A binder at this site had to suit a surface crowded with lysines, arginines and glutamates, with hydrophobic side chains scattered among them. Burying a charge costs energy unless it finds a partner, so where should an antibody offer charge, and where grease? The target was large ribosomal subunit protein eL13 from a Candidatus Bathyarchaeota archaeon. Nothing was measured in a lab: the structures and outcomes were all computed.

Target: MSIKAVVYRGRRKRFGKGFSVGELKAAGLSVREALALKIPVDVRRRTSHEENIRVLREYIAIVSRKEGLKEPAPSIGSGGSD

Starting antibody Fv, numbered sequentially along each chain: VH: QVQLVQSGAEVKKPGSSVKVSCEASGVTDNDYTISWVRQAPGQGLEWMGGIMQPVDIANYAQKFQGRVTITADGLTSTVYMELSRLRSEDTAVYFCARRALYPDSDDDDNDIWGQGTMVTVSA VL: DIQMTQSPSSLSASVGDRVTITCRASQSVSSYLNWYQQKPGKAPSLLIFSASTLQSGVPSRFSGSGSGTDFTLTISSLQPEDFATYYCQQELNGRWTFGQGTKVEIK

Co-folded model of the target and the binder:
């Protein structure tokens, strides 16, 4: 099982193919790092949703503690458009 | 709609362990975490740790690291919290809580709590 | 772990009063801050998530504001059912910390 990204069709929330590159960057990950952590990536999505960034940060924090890695820094202005 | 049902009250001696269960009933199409929160009599809420459902990985509060273990049984939709080396100050009500990973102001299932389990530690 | 400090620890108020409760984090939690209500003998109930978003079914007299380290819960006109204990709770990176709680009592 893996974490999932949500996407929107109109107002409807659904699971998408993967996290966008923008969402990964906001969570402090490159695409390569995300794939190594088995995070699904959709390189074609241009959207960035705060709930996806939050889930990424939570997952990274849990995996980092288990492997003794550094936790992500707090997200400043993480509401996207401010 | 989902409900969380916890195992019954327990009376334990100092130095022993307790294992509390939290069983989900109902159907969900959301991903979530299950956290454990305790409340000593007359005291506030204290997070002990949680488990992230999609990946089945637990995370613990620093205070409880090394004494608490949170596990899940995906076959029975049940999460367990085990607290070891019990002391009298561990006497509390223990809650499980389900938090939606993608909370939405239109959803009424963003945050669901079990009924609580009283654990009494006395000699 | 991040510390959360609520103020006041308790207050007495009358029906119709405006009530303000504050919460301060020891470091920035961005907007990952929730507010809970708890009545005696019951589990906590979510009021507000993401600092200011009202949970479904929560009356509009409840509001939340703030980001970073300073947060406020406001009850614009206190009702009889609002006498309870209120907690802030941060969830940055999936780790929770509750404030110590604010007990709202009838004057």
């Amino acid at each position: 099982m893996s974490i999932k990204a949500v996407v929107y069709r109109g107002r409807r929330k659904r699971f998408g193919k993967g996290f966008s590159v923008g969402e990964l960057k906001a969570a402090g990950l490159s695409v390569r790092e995300a794939l190594a952590l088995k995070i699904p990536v959709d390189v074609r999505r241009r959207t960035s949703h705060e709930e996806n960034i939050r889930v990424l940060r939570e997952y990274i924090a849990i995996v980092s503690r288990k492997e003794g890695l550094k936790e992500p820094a707090p997200s400043i202005g993480s509401g996207g458009s401010d | 709609q989902v409900q969380l049902v916890q195992s019954g009250a327990e009376v334990k001696k100092p130095g022993s362990s307790v294992k509390v269960s939290c069983e989900a009933s109902g159907v969900t199409d959301n991903d979530y975490t299950i956290s454990w929160v305790r409340q000593a009599p007359g005291q506030g809420l204290e997070w002990m740790g949680g488990i992230m459902q999609p990946v089945d990985i637990a995370n613990y509060a620093q205070k409880f690291q090394g004494r608490v273990t949170i596990t899940a049984d995906g076959l029975t939709s049940t999460v367990y919290m085990e607290l070891s080396r019990l002391r009298s100050e561990d006497t509390a009500v223990y809650f499980c809580a389900r938090r939606a990973l993608y909370p939405d102001s239109d959803d009424d299932d963003n945050d669901i709590w079990g009924q609580g389990t009283m654990v009494t530690v006395s000699a | 772990d991040i510390q959360m400090t609520q103020s006041p620890s308790s207050l007495s108020a009358s029906v119709g009063d405006r009530v303000t409760i504050t919460c301060r984090a020891s470091q920035s939690v961005s907007s990952y801050l929730n507010w809970y209500q708890q009545k005696p003998g019951k589990a906590p109930s979510l009021l507000i998530f993401s600092a200011s978003t009202l949970q479904s079914g929560v009356p509009s007299r409840f509001s939340g504001s703030g980001s970073g380290t300073d947060f406020t819960l406001t009850i614009s006109s206190l009702q009889p059912e609002d006498f309870a204990t209120y907690y802030c709770q941060q969830e940055l990176n999936g780790r929770w910390t509750f404030g110590q709680g604010t007990k709202v009592e009838i004057k």

## Mutant 1: two aromatics and an acid

Lysine went in place of heavy-chain Asp29, which grazed target Phe15, histidine in place of heavy-chain Tyr102, and tryptophan in place of light-chain Tyr32. Tyr102 had packed against target Lys4, Val6, Phe15, Glu51 and Val55, while Tyr32 hydrogen-bonded to Glu50 and lay against Arg54. Predicted affinity was far lower than the start's. Histidine covered less of the target and tryptophan lost the Glu50 bond, either of which might have mattered.

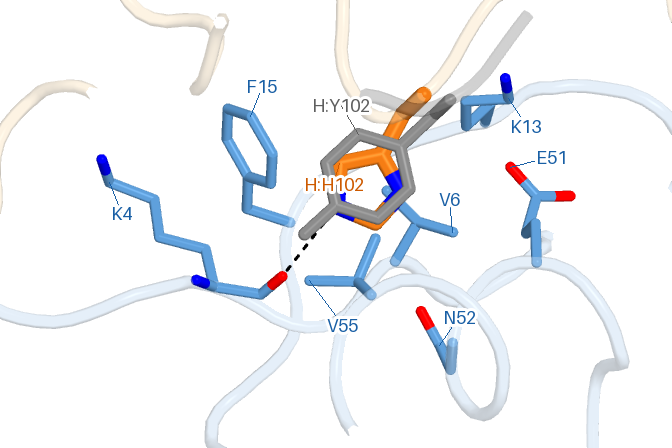
Histidine (orange) in place of heavy-chain Tyr102 (gray), with target Lys4, Val6, Phe15 and Val55 (blue). Only one of the repeated predictions is pictured each time, with dashes for its possible hydrogen bonds; the discussion ignores those that don't recur across predictions.

## Mutant 2: methionine and glycine

Alanine went in place of heavy-chain Met52, which rested on target Glu58, Tyr59 and Ile62, and tyrosine in place of light-chain Gly94, which brushed Glu58. The pair was computed to be very unfavorable. No reliable complex emerged, perhaps through lost packing or added crowding.

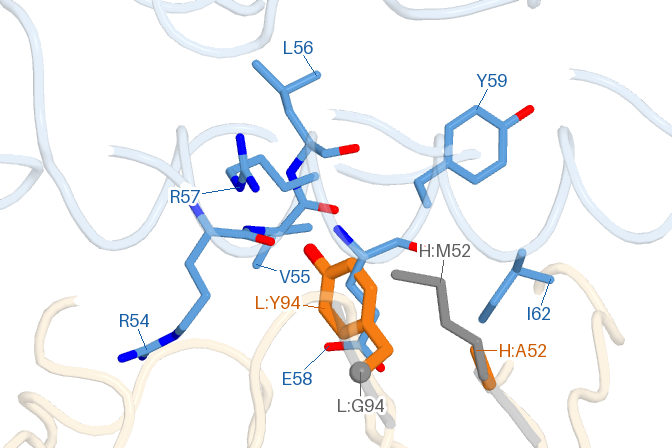
Heavy-chain alanine 52 and light-chain tyrosine 94, overlaid on the earlier pose near target Glu58, Tyr59 and Ile62.

## Mutant 3: moving a negative charge

Asparagine went in place of heavy-chain Asp31, which had a salt bridge to target Lys4. Glycine in place of light-chain Ser30 and aspartate in place of light-chain Asn93 changed residues hydrogen-bonded to the target's Ser75 backbone and Arg57, respectively. Predicted affinity was higher, making this the running best. Asn31 packed against target Phe15, Asp93 formed a salt bridge with Arg57, and light-chain Glu91 gained one with Arg54. The new bridges plausibly outweighed the lost contacts.

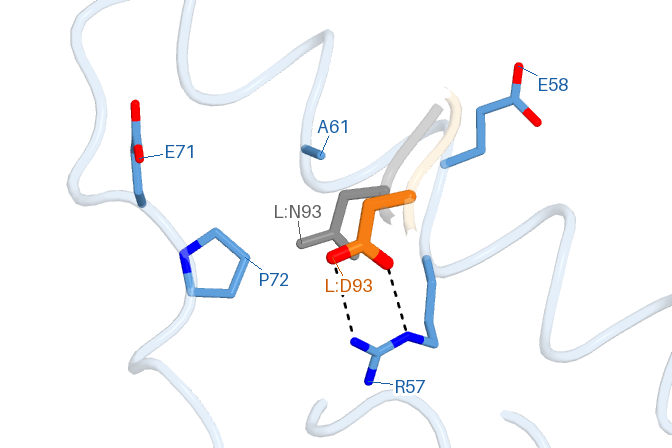
Aspartate in place of light-chain Asn93, with target Arg57 and Ala61.

## Mutant 4: light-chain charges

This mutant had aspartate in place of light-chain Tyr32, the partner of target Glu50 and Arg54, and serine in place of light-chain Arg95, which sat near the like-charged target Arg65. Predicted affinity fell sharply, and the binding geometry was uncertain. Removing a ring and putting an acid beside Glu50 may have overwhelmed any relief from repulsion.

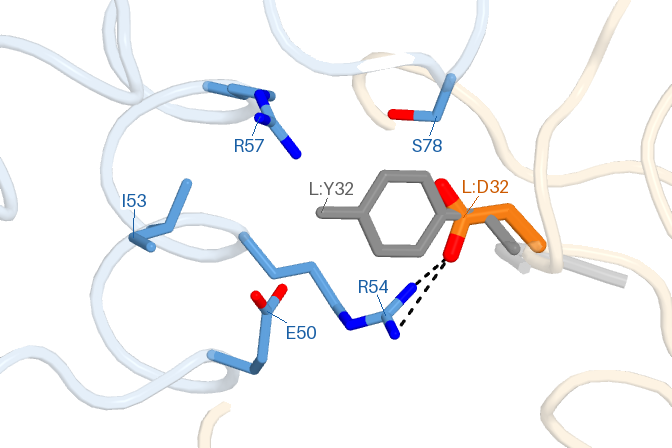
Aspartate in place of light-chain Tyr32, with target Glu50 and Arg54.

## Mutant 5: polar residues in CDR-H2

Glutamine went in place of heavy-chain Val55, which packed against target Ser2 and Tyr59, and arginine in place of heavy-chain Asp56, which had no lasting contact. The swaps were computed to be unfavorable. The antibody shifted, glutamine only skimmed the target's N-terminus, and heavy-chain Met52 left target Ile62, suggesting a disturbed hydrophobic patch.

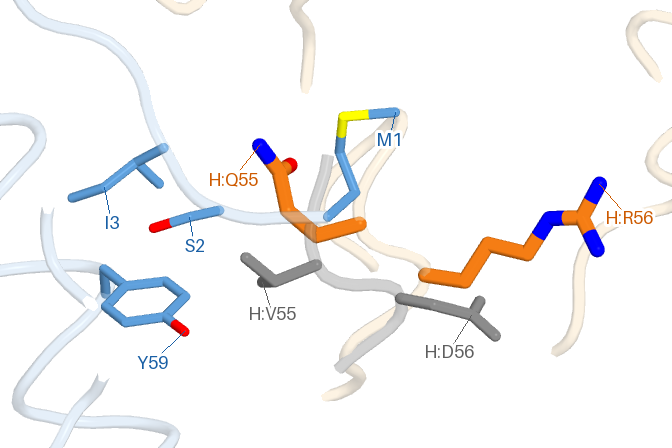
Heavy-chain glutamine 55 and arginine 56, with target Ser2 and Tyr59.

## Mutant 6: serine and two phenylalanines

Serine went in place of heavy-chain Asp104, and phenylalanine in place of both light-chain Tyr32 and Asp93. The old residues had polar links to target Lys13, Glu50 and Arg57, respectively. Predicted affinity came out lower. All three links vanished, and Phe93's packing against target Arg57, Pro72 and Pro74 apparently did not compensate.

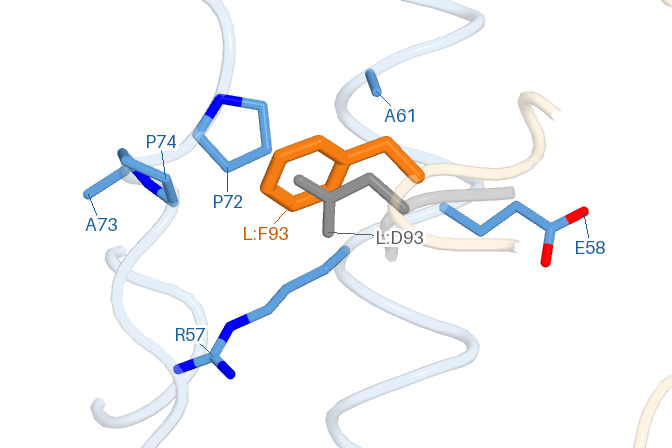
Phenylalanine in place of light-chain Asp93, with target Arg57, Pro72 and Pro74.

## Mutant 7: two aliphatic residues

Here aspartate stood in place of heavy-chain Ile57, which leaned on target Ile62 and Lys66, and tyrosine in place of light-chain Leu92, which grazed Arg57. This was computed to be strongly unfavorable, with no dependable pose. A carboxylate against target Ile62 could have been costly, as could the bulkier tyrosine.

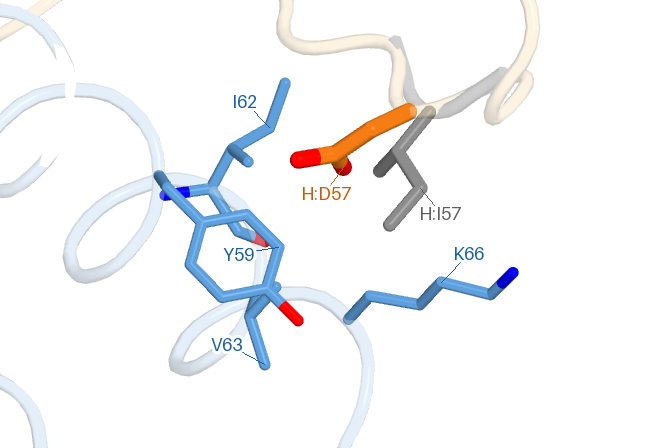
Aspartate in place of heavy-chain Ile57, overlaid on the earlier pose with target Ile62 and Lys66.

## Mutant 8: a tyrosine in each chain

Tyrosine went in place of both heavy-chain Asp104, the salt-bridge partner of target Lys13, and light-chain Gly94, beside target Glu58. Predicted affinity was much lower. Tyr104 reached target Tyr8, Lys13 and the Arg11 backbone, but the antibody shifted and heavy-chain Tyr102 left target Phe15. Tyrosine 94, shared with mutant 2, made no stable contact and may have suited the loop poorly.

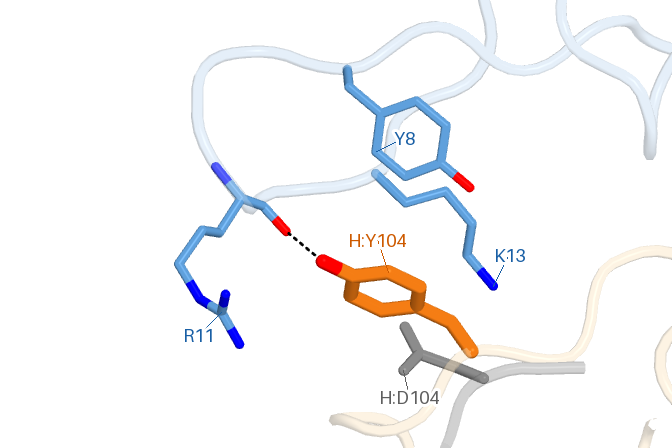
Tyrosine in place of heavy-chain Asp104, with target Tyr8, Arg11 and Lys13.

## Mutant 9: leucine and proline

Leucine went in place of heavy-chain Gln53, which had no regular target contact, and proline in place of heavy-chain Ala58, which brushed target Ile62. The pair was computed to be favorable and became the running best. Neither new residue held a contact, although heavy-chain Pro103 gained a backbone hydrogen bond to target Lys13. The contacts did not clearly explain the gain; proline might have stiffened the loop.

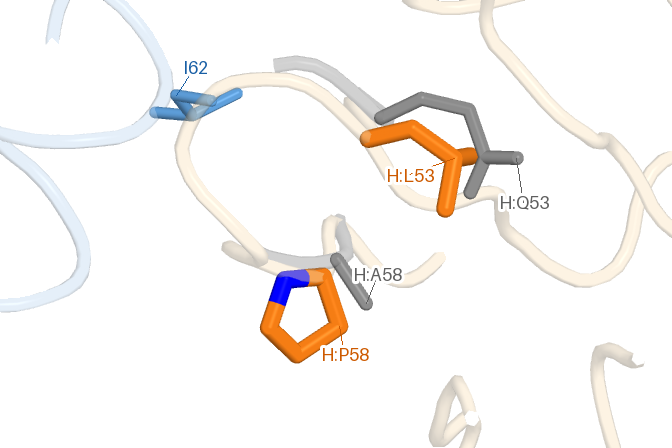
Heavy-chain leucine 53 and proline 58, with target Ile62.

## Mutant 10: within CDR-H3

Leucine went in place of heavy-chain Ala100 and serine in place of heavy-chain Asp104, which at this stage only grazed target Arg54 and Lys13, respectively. Predicted affinity was essentially unchanged, and the running best stayed. Neither replacement engaged the target, suggesting that Asp104 was dispensable in this background.

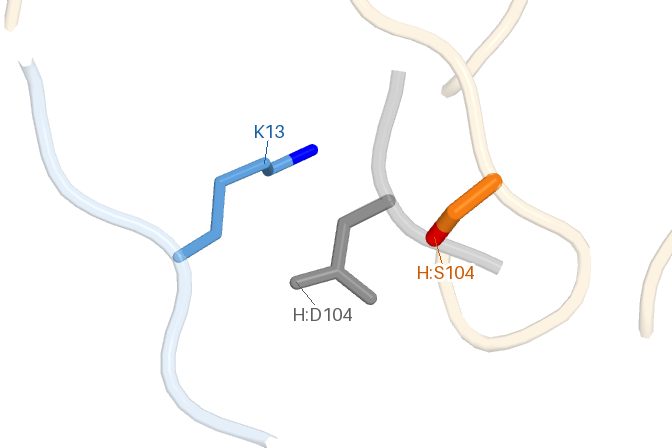
Serine in place of heavy-chain Asp104, with target Lys13.

## Mutant 11: CDR-L1 and CDR-L3

Tyrosine went in place of light-chain Val29, which had no lasting contact, and glutamine in place of light-chain Leu92, which skimmed target Arg57. Predicted affinity rose, and this became the running best. Tyr29 brushed target Ser75 and Gly77, and Gln92 brushed Arg65. Light-chain Glu91 lost its bridge to target Arg54, but heavy-chain Asn59 and Tyr102 gained hydrogen bonds to target Arg65 and Asn52, so the benefit may have been indirect.

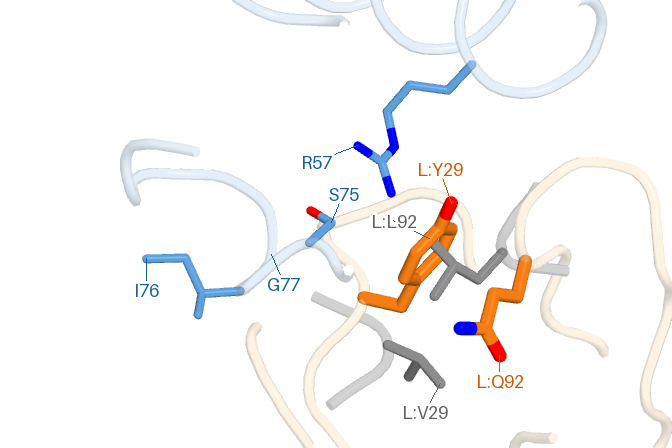
Light-chain tyrosine 29 and glutamine 92, with target Arg57, Ser75 and Gly77.

## Mutant 12: valine and a shorter acid

Valine returned in place of light-chain Tyr29, near target Ser75 and Gly77, with aspartate in place of light-chain Glu91, near the like-charged target Glu58. The combination was computed to be unfavorable. Asp91 formed a salt bridge with target Arg54, but heavy-chain Asn59 and Leu101 lost hydrogen bonds to target Arg65 and Arg54, possibly the greater cost.

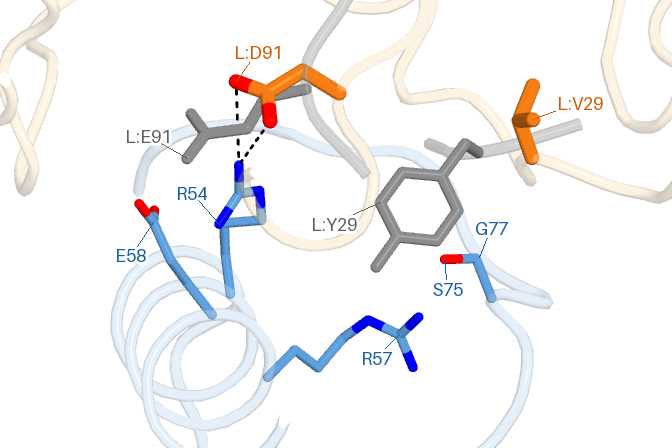
Light-chain valine 29 and aspartate 91, with target Arg54, Glu58 and Ser75.

## Mutant 13: valine and a charge reversal

Valine went in place of heavy-chain Ile57, against target Ile62 and Lys66, and arginine in place of light-chain Glu91, near target Glu58. Predicted affinity dropped steeply. Valine kept only the Ile62 contact, arginine found no partner, and heavy-chain Tyr102 lost its hold on target Glu51 and Asn52. Reduced packing and a positive charge near target Arg54 were both plausible causes.

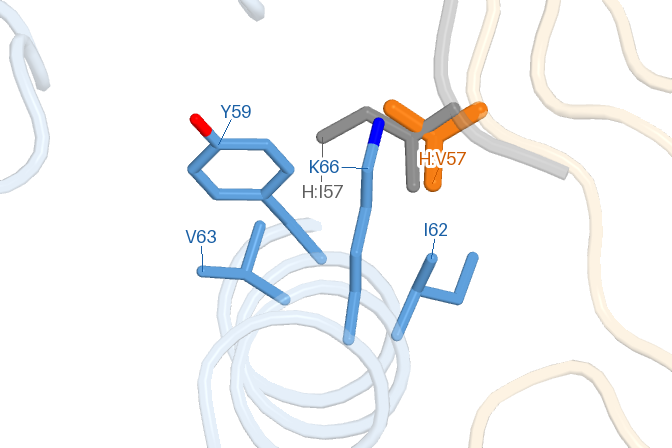
Valine in place of heavy-chain Ile57, with target Ile62 and Lys66.

## Mutant 14: histidine and tyrosine

Histidine went in place of heavy-chain Leu101, which made a backbone hydrogen bond with target Arg54, and tyrosine in place of light-chain Ser28, which grazed target Ser75 and Ile76. The result was computed to be highly unfavorable. With no trustworthy pose, the cause remained unclear.

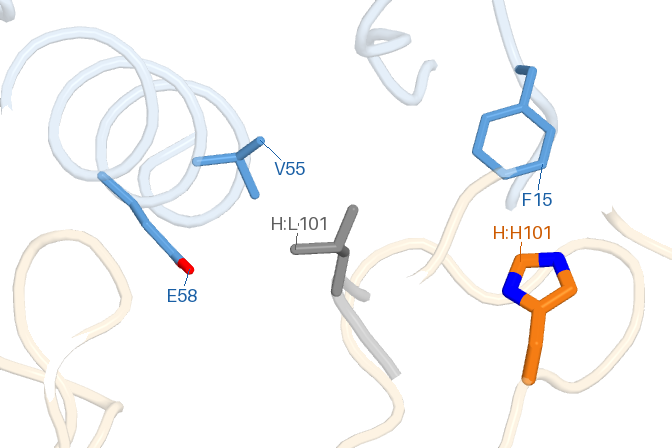
Histidine in place of heavy-chain Leu101, overlaid on the earlier pose with target Phe15, Val55 and Glu58.

## Mutant 15: three light-chain swaps

Isoleucine went in place of light-chain Tyr29 and aspartate in place of Gly30, both near target Gly77, with proline in place of light-chain Arg95, which lay against target Arg65. Predicted affinity was far lower, and no convincing complex formed. Removing glycine and adding proline could each have distorted a loop.

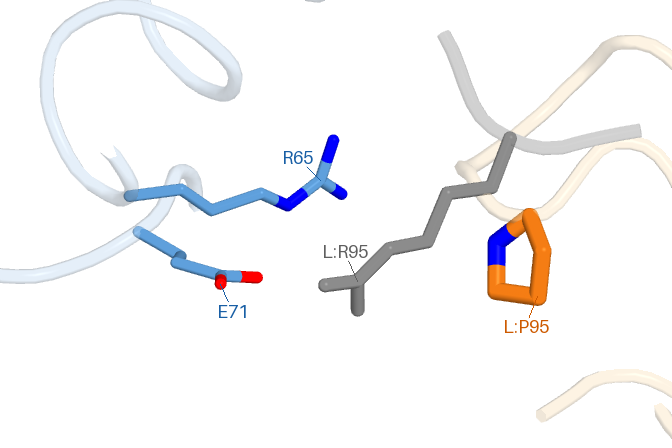
Proline in place of light-chain Arg95, overlaid on the earlier pose with target Arg65 and Glu71.

## Mutant 16: three polar contacts

Valine went in place of heavy-chain Asn59, hydrogen-bonded to target Arg65, and lysine in place of the extensively packed heavy-chain Tyr102. Leucine stood in place of light-chain Asp93, the partner of target Arg57. Together they were computed to be severely unfavorable, leaving no credible pose. Several anchors had probably gone at once.

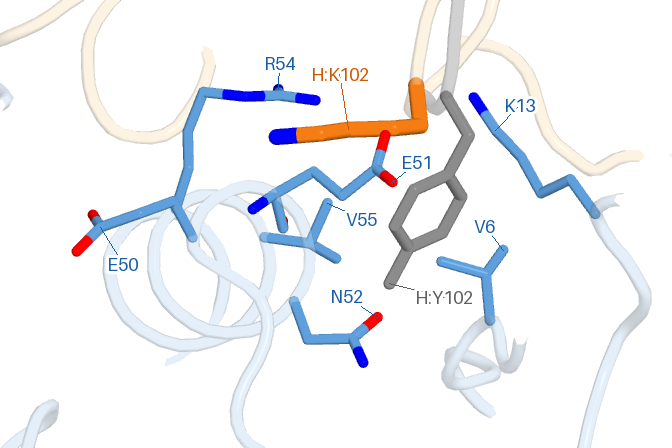
Lysine in place of heavy-chain Tyr102, overlaid on the earlier pose with target Val6, Glu51, Asn52 and Val55.

## What the predictions favored

The overall best was mutant 11, which also carried the swaps of mutants 3 and 9. Its modelled interface was confident, and its predicted affinity was far higher than the start's.

Final design: VH: QVQLVQSGAEVKKPGSSVKVSCEASGVTDNNYTISWVRQAPGQGLEWMGGIMLPVDIPNYAQKFQGRVTITADGLTSTVYMELSRLRSEDTAVYFCARRALYPDSDDDDNDIWGQGTMVTVSA VL: DIQMTQSPSSLSASVGDRVTITCRASQSYGSYLNWYQQKPGKAPSLLIFSASTLQSGVPSRFSGSGSGTDFTLTISSLQPEDFATYYCQQEQDGRWTFGQGTKVEIK

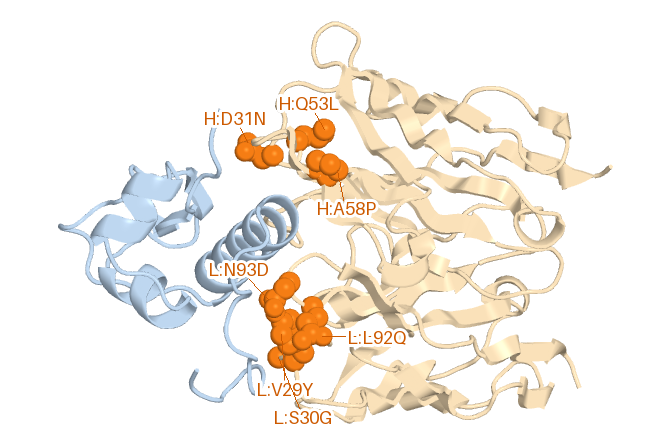
The final complex, with the target pale blue, the binder pale orange and changed side chains as orange spheres.

Swaps always came in groups, so single-position preferences remained inferences. The predictions favored tyrosine at heavy-chain 102, spanning target Val6, Phe15 and Val55 while hydrogen-bonding to Asn52 and the Lys4 backbone. They favored another at light-chain 32, whose ring covered target Arg54 and whose hydroxyl could reach Glu50. The target's Tyr59 and Ile62 patch suited hydrophobic heavy-chain Met52, Val55 and Ile57. Target Arg57 suited an acid at light-chain 93, and target Arg65 a hydrogen-bonding partner at heavy-chain 59, while the bridge to target Lys13 seemed less essential.

The predictions argued against replacing either tyrosine, shrinking the hydrophobic trio or making it polar, and putting tyrosine at light-chain 94. They also discouraged removing a charge merely because it looked repulsive, since every mutant that removed the charge of light-chain Glu91 or Arg95 had much lower predicted affinity.